Researcher: The target is a YCII-related domain-containing protein from Alphaproteobacteria.

Target sequence: MKKELPMIFVCPSEYLKEITADALDAHRSWLRAAVSSADVISAGRRDPATGGVIVLRAADAASAHRFLEGDPFTSGGFARYDCIGYNPTMGDLQG

Starting nanobody, numbered sequentially: EVQLVESGGGLVQAGGSLRLSCVASGITVSTNLMAWYRQPPGNERDWVATIFKESTYYADSVKGRFTVSRDNAKNTLYLQMNSLEPEDTATYYCWDGTNHIWGQGTLVTVSS

Structure prediction before any mutation:
Amino acid sequence: MKKELPMIFVCPSEYLKEITADALDAHRSWLRAAVSSADVISAGRRDPATGGVIVLRAADAASAHRFLEGDPFTSGGFARYDCIGYNPTMGDLQG
Amino acid sequence: EVQLVESGGGLVQAGGSLRLSCVASGITVSTNLMAWYRQPPGNERDWVATIFKESTYYADSVKGRFTVSRDNAKNTLYLQMNSLEPEDTATYYCWDGTNHIWGQGTLVTVSS
Repeated sequence: MKKELPMIFVCPSEYLKEITADALDAHRSWLRAAVSSADVISAGRRDPATGGVIVLRAADAASAHRFLEGDPFTSGGFARYDCIGYNPTMGDLQG
Repeated sequence: EVQLVESGGGLVQAGGSLRLSCVASGITVSTNLMAWYRQPPGNERDWVATIFKESTYYADSVKGRFTVSRDNAKNTLYLQMNSLEPEDTATYYCWDGTNHIWGQGTLVTVSS
């Protein structure tokens, strides 16, 4: 039985310093796990590439930020996320 | 099959130290993204520390007090916890981020 997933959070980030190769690899490893567990719905680089976007399910903004603290980009000081929550009523992510 | 087994938890006085161990099988600790999380009583699981290749990362609340490391010959991940505070009381979990596998947890209780 699935846990209740009432909200989607769109979480844009801004890069705070140059992304090292090791940080990128760590970030991608963490992200693959998050996608595999269905915590993250989608992720990608912004255009222009001043940061990224992670789309995730969480109960509230505090939970979304707590989840993102484990991202090597956050913990390593490479990026800072904002989180914008909404309840999807239309489209493929509706739920 | 990947298996992670934590040990080293216990009761310790504030200001004290503990070292947690996470013995892994089915994976190579040196090549995977490995992390420690903790779950305080009645609260959500919080990230503590990550090690990947030559880099380590720490939550602000533990920086300077905790050190994550590994012993590749023993395929073991460690968390050295110094200057422990009552707020560090939690069940500590080892996590293999590459395979998305959790250990069973080991309880740390810090008394004032």

Modeller: All structures and binding effects here are computed, not measured.

Researcher: The first step is Leu33Gln in the binder's CDR1, where leucine rests against the target's Ala26 and Ser29. How does it fare?

Modeller: Predicted affinity falls, and no reliable pose emerges. Glutamine probably brings a polar amide into a spot better suited to hydrocarbon.

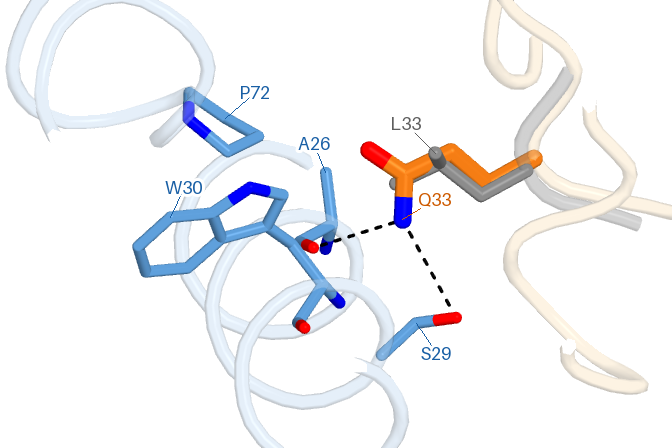
Leu33Gln near Ala26, Ser29, Trp30 and Pro72, with the old side chain gray, the new one orange and target residues blue. The close-ups each come from a single predicted structure, whose polar contacts are dashed; a bond that most other predictions lack is treated as absent in the text.

Researcher: What about Tyr57Asp in CDR2? The tyrosine lies against the target's Pro72, Ser75 and Gly76.

Modeller: The calculation strongly disfavors it and cannot place the binder with confidence. Proline and glycine offer surfaces that a ring can cover, which a short, charged aspartate likely cannot.

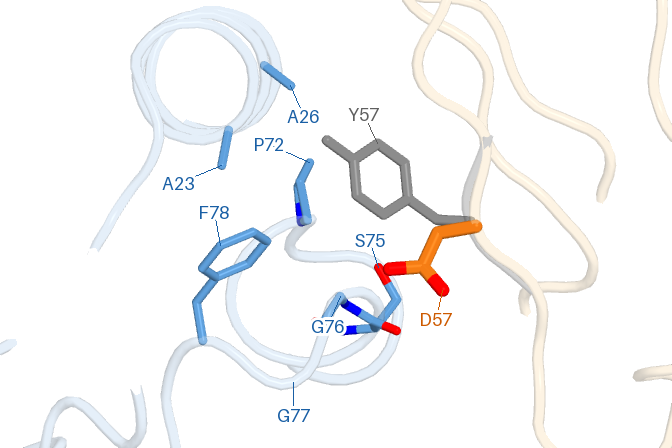
Tyr57Asp laid onto the parent's pose, near target Pro72, Ser75 and Gly76.

Researcher: Lys53, also in CDR2, forms a salt bridge with the target's Asp25. What does Lys53Glu do?

Modeller: It is predicted to diminish binding sharply, leaving the pose uncertain. Reversing the charge presumably turns attraction into repulsion from Asp25 and nearby Asp22.

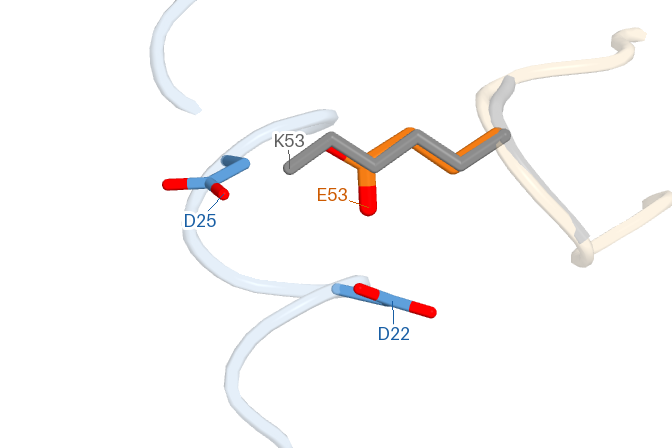
Lys53Glu laid onto the parent's pose, near target Asp22 and Asp25.

Researcher: In CDR3, Trp95 contacts the target's Trp30 and Ala33. And Trp95Phe?

Modeller: That scores far below the parent, without a dependable pose. Phenylalanine is still aromatic but may be too small to span both residues.

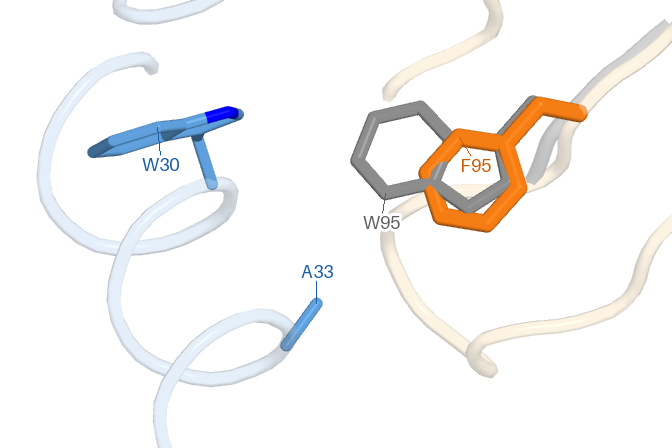
Trp95Phe beside target Trp30 and Ala33.

Researcher: Next is Phe52Leu in CDR2, replacing a ring that sits on the target's Asp25 and Ala26.

Modeller: The predicted effect is strongly negative, and the binding mode is unresolved. A branched side chain probably covers this helix less well than a flat ring.

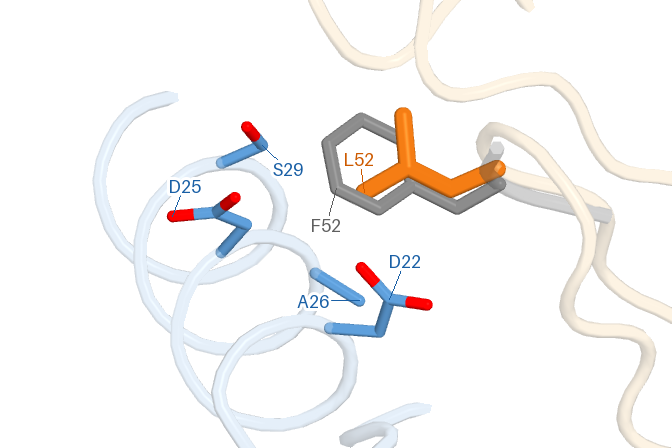
Phe52Leu beside target Asp25 and Ala26.

Researcher: Tyr57Trp changes the residue on the target's Pro72, Ser75 and Gly76 again. What happens?

Modeller: Predicted affinity rises, so this becomes the parent. Tryptophan keeps Gly76 and trades the other two for the target's Ala23 and Phe78; its larger ring system likely bridges more nonpolar surface. Elsewhere, the binder's Lys53 settles against target Asp22 and Asp25, while framework Asp46 loses its salt bridge to target Arg66.

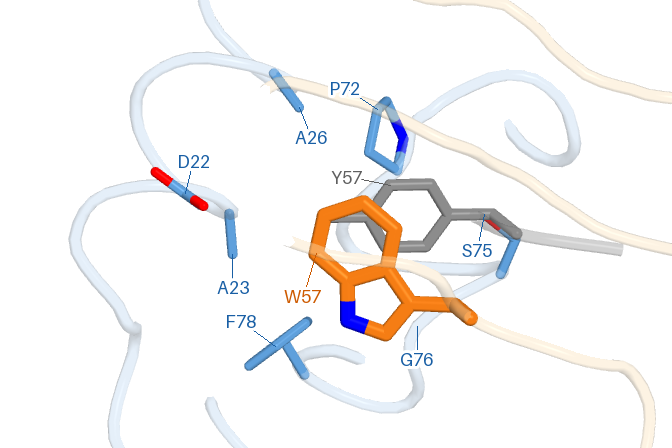
Tyr57Trp among target Ala23, Pro72, Ser75, Gly76 and Phe78.

Researcher: With Lys53 now touching both target aspartates and salt-bridged to Asp25, how does Lys53Arg compare?

Modeller: Predicted affinity is essentially unchanged, and lysine stays. Arginine forms salt bridges with both Asp22 and Asp25, but the binder's Glu54 loses a backbone hydrogen bond to Asp22. Positive charge seems to matter more than which residue supplies it.

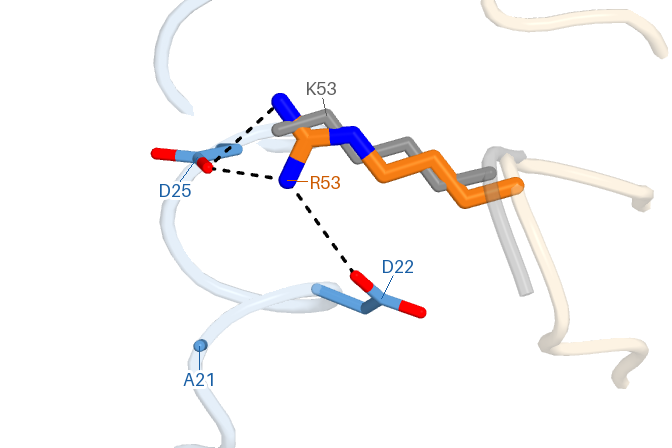
Lys53Arg beside target Asp22 and Asp25.

Researcher: What does Phe52Leu do in this parent, where the ring touches the target's Asp25, Ala26 and Ser29?

Modeller: It is heavily disfavored by the calculation. Leucine reaches only Ala26, the pose shifts, and the binder's Lys53 loses its salt bridge to Asp25. Framework Asp46 regains target Arg66, apparently without compensating. The ring may help position its neighbor as well as cover the helix.

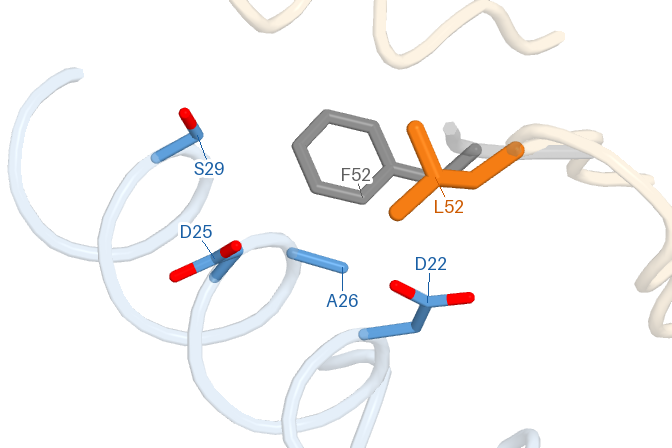
Phe52Leu near target Asp25, Ala26 and Ser29.

Researcher: And Phe52Val, against those same three target residues?

Modeller: Predicted affinity falls steeply, and no convincing pose is found. Valine is shorter than leucine, so hydrophobicity without the ring's reach appears insufficient.

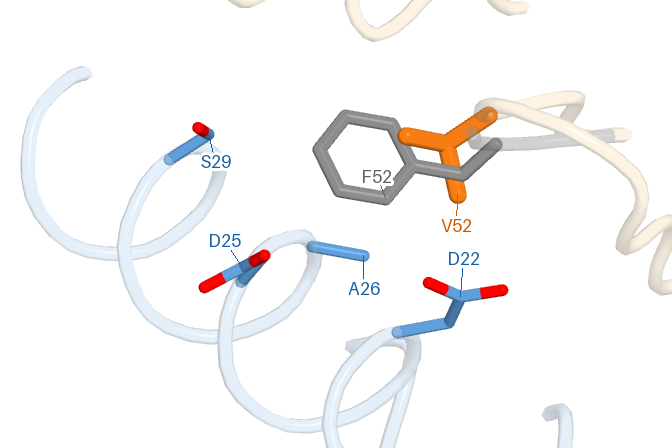
Phe52Val near target Asp25, Ala26 and Ser29.

Researcher: Trp57 spans the target's Ala23, Gly76 and Phe78. What comes of Trp57Val?

Modeller: The variant scores well below the parent, with its placement in doubt. Valine is presumably too small to connect those separate patches.

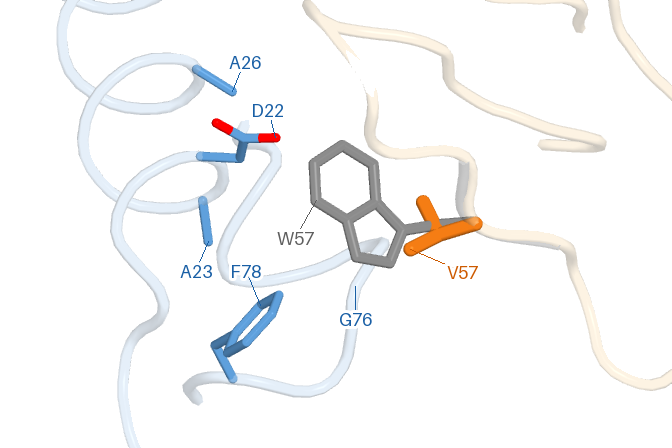
Trp57Val laid onto the parent's pose, near target Ala23, Gly76 and Phe78.

Researcher: In this parent, Leu33 meets the target's Trp30 and Pro72. How about Leu33Ser?

Modeller: It is predicted to diminish binding greatly, and yields no trustworthy pose. A small, polar serine would likely leave the space between those nonpolar rings unfilled.

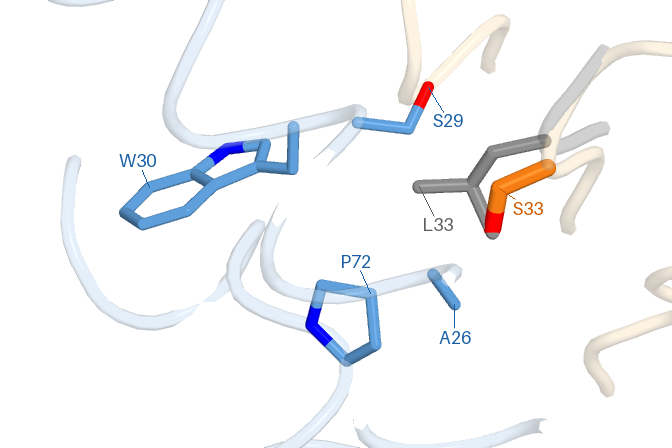
Leu33Ser near target Trp30 and Pro72.

Researcher: Leu33Phe puts a ring where leucine meets Trp30 and Pro72. What is the prediction?

Modeller: The effect is strongly negative, again with no settled pose. Phenylalanine is nonpolar too, so the likely problem is fitting a larger, rigid group into leucine's space.

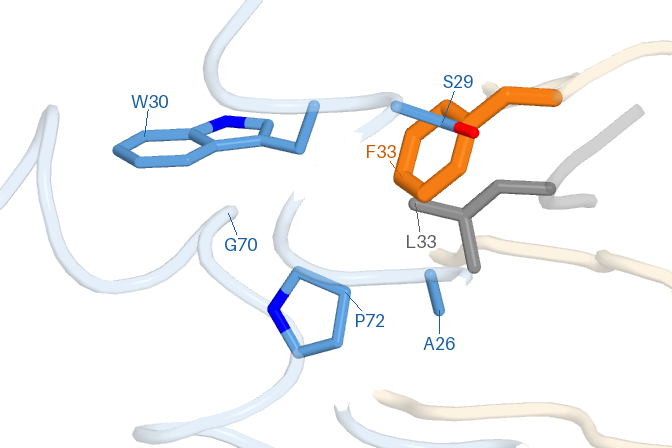
Leu33Phe near target Trp30 and Pro72.

Researcher: Phe52Tyr adds a hydroxyl to the ring on the target's Asp25, Ala26 and Ser29. How does that go?

Modeller: The calculation favors it, and it is carried forward. Tyrosine keeps Asp25 and Ala26, exchanging Ser29 for Asp22. The pose shifts: the binder's Asp46 recovers its salt bridge to target Arg66, and framework Trp47 regains target Glu69, though Glu54 of the binder loses its hydrogen bond to Asp22. A polar-tipped ring may suit this acidic patch, but the hydroxyl shows no specific hydrogen bond, and the shift could contribute too.

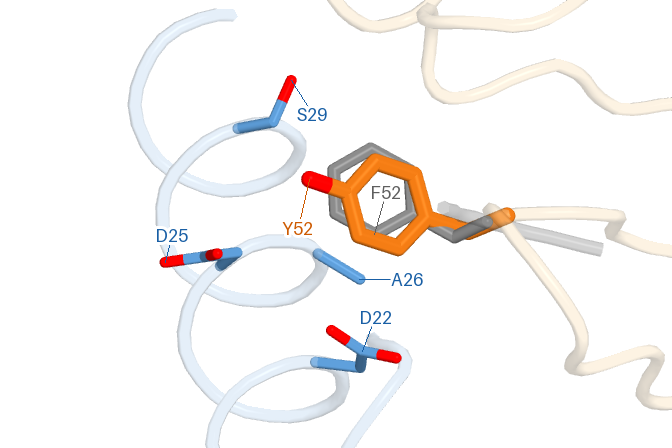
Phe52Tyr beside target Asp22, Asp25, Ala26 and Ser29.

Researcher: Trp57 now covers the target's Ala26, Pro72, Ser75, Gly76 and Phe78. What about Trp57Phe?

Modeller: Predicted affinity falls a long way. Phenylalanine retains only Ser75 and Gly76, suggesting that tryptophan's breadth matters beyond simply being aromatic.

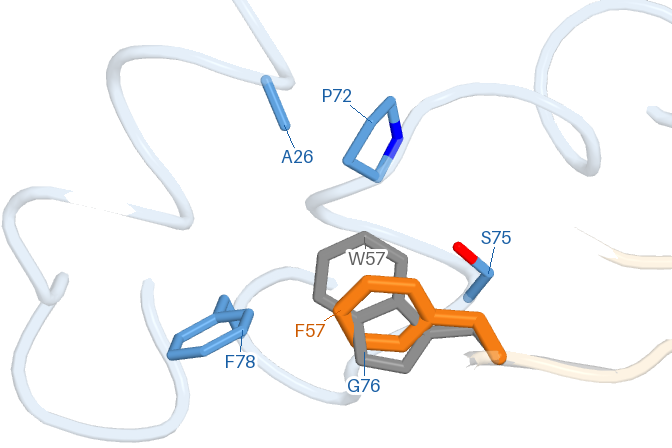
Trp57Phe among target Ala26, Pro72, Ser75, Gly76 and Phe78.

Researcher: Leu33 currently nestles against the target's Ala26, Ser29 and Trp30. And Leu33Tyr?

Modeller: It scores far below the parent and has no credible pose. With polar, smaller and bulkier replacements all disfavored, the site seems to need a nonpolar side chain of about leucine's size.

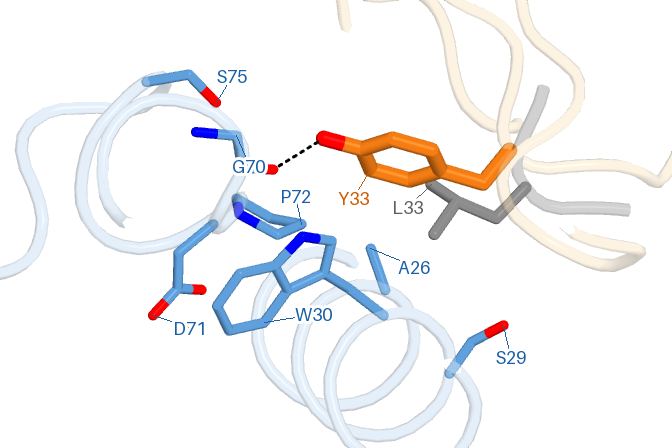
Leu33Tyr near target Ala26, Ser29 and Trp30.

Researcher: His100 in CDR3 leans on the target's Ala33 and Ser37. What does His100Asn do?

Modeller: This mutation is predicted to boost binding and joins the parent. Asparagine still touches Ala33, and hydrogen-bonds to its backbone and to the target's Ser36 and Ser37. A compact amide that both donates and accepts hydrogen bonds probably suits this polar stretch, outweighing a bond lost between binder Thr98 and target Ser29.

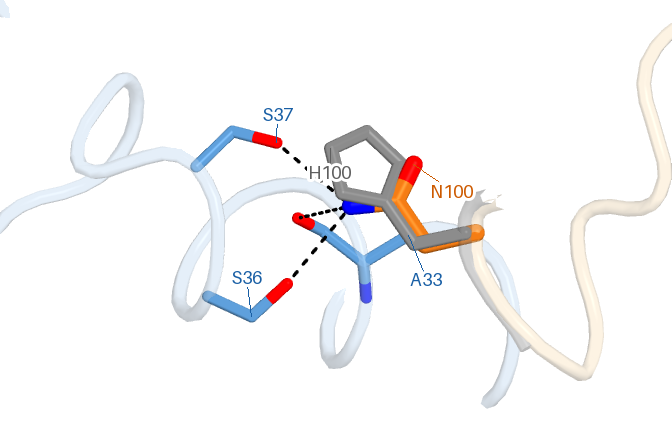
His100Asn beside target Ala33, Ser36 and Ser37.

Researcher: Then Asn100Phe, replacing the amide bonded to Ala33, Ser36 and Ser37?

Modeller: The predicted effect is negative. Phenylalanine contacts the target's Trp30, Ala33, Ala34 and Phe67, but cannot make the amide's hydrogen bonds, and the binder's Leu33 moves from target Ala26 and Ser29 to Pro72. The extra nonpolar contact apparently does not repay those losses.

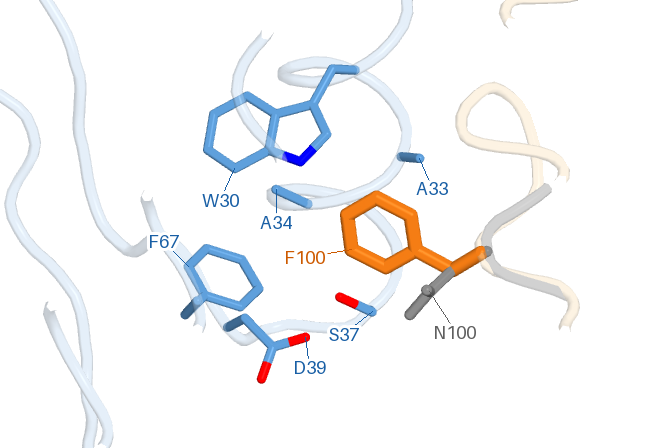
Asn100Phe with the parent laid onto the new pose, near target Trp30, Ala33, Ala34, Ser37 and Phe67.

Researcher: How does Trp95Phe fare in this parent, with the tryptophan still on the target's Trp30 and Ala33?

Modeller: The calculation disfavors it by a wide margin. Phenylalanine loses Trp30 and only grazes Ala33. The binder's Asn100 also loses its bonds to both target serines, and Tyr52 leaves target Asp22, so the larger ring may steady the surrounding interface.

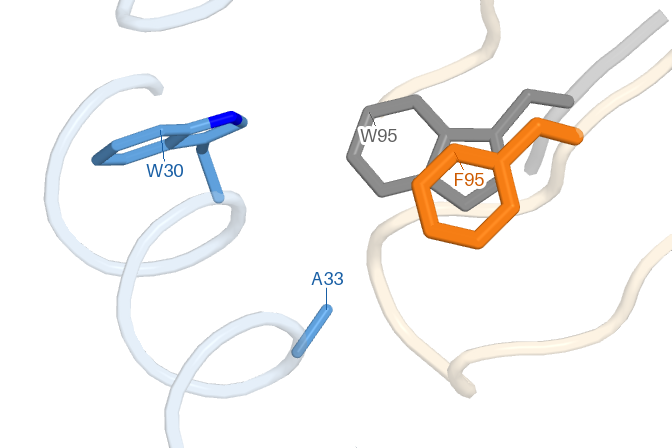
Trp95Phe near target Trp30 and Ala33.

Researcher: Which design is best overall?

Modeller: The one carrying Phe52Tyr+Tyr57Trp+His100Asn. It scores far above the starting nanobody, and its interface is predicted with confidence.

Final sequence: EVQLVESGGGLVQAGGSLRLSCVASGITVSTNLMAWYRQPPGNERDWVATIYKESTWYADSVKGRFTVSRDNAKNTLYLQMNSLEPEDTATYYCWDGTNNIWGQGTLVTVSS

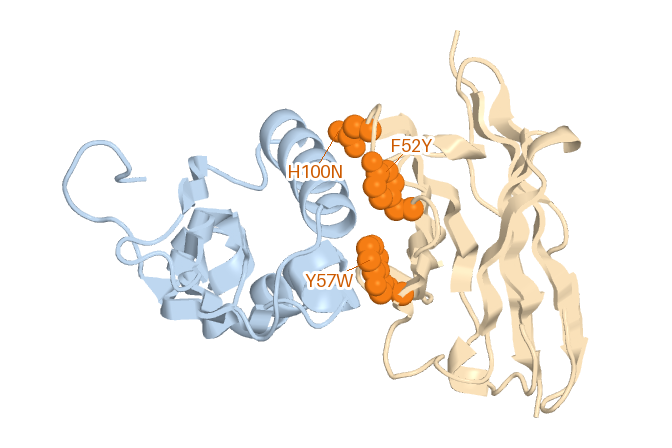
The final complex, with the target pale blue, the binder pale orange and side chains that differ from the start as orange spheres.

Researcher: What does this target want from a binder?

Modeller: The predictions favor broad rings over its mostly helical surface: binder Trp57 across target Ala26, Pro72, Ser75, Gly76 and Phe78, Trp95 on target Trp30 and Ala33, and Tyr52 along target Asp22, Asp25 and Ala26. Binder position 33 prefers leucine against target Ala26, Ser29 and Trp30.

For polar contacts, they favor lysine or arginine at binder position 53, facing the target's aspartates, and asparagine at 100, bonding to target Ala33, Ser36 and Ser37. In the framework, Glu44 and Asp46 pair with target Arg66, and Trp47 covers target Glu69, Gly70 and Ser75, though no step tests those positions.

The predictions argue against shrinking the binder's rings at 52, 57 or 95, negative charge at 53 or 57, polar or aromatic replacements at 33, and trading the hydrogen bonds at 100 for nonpolar bulk.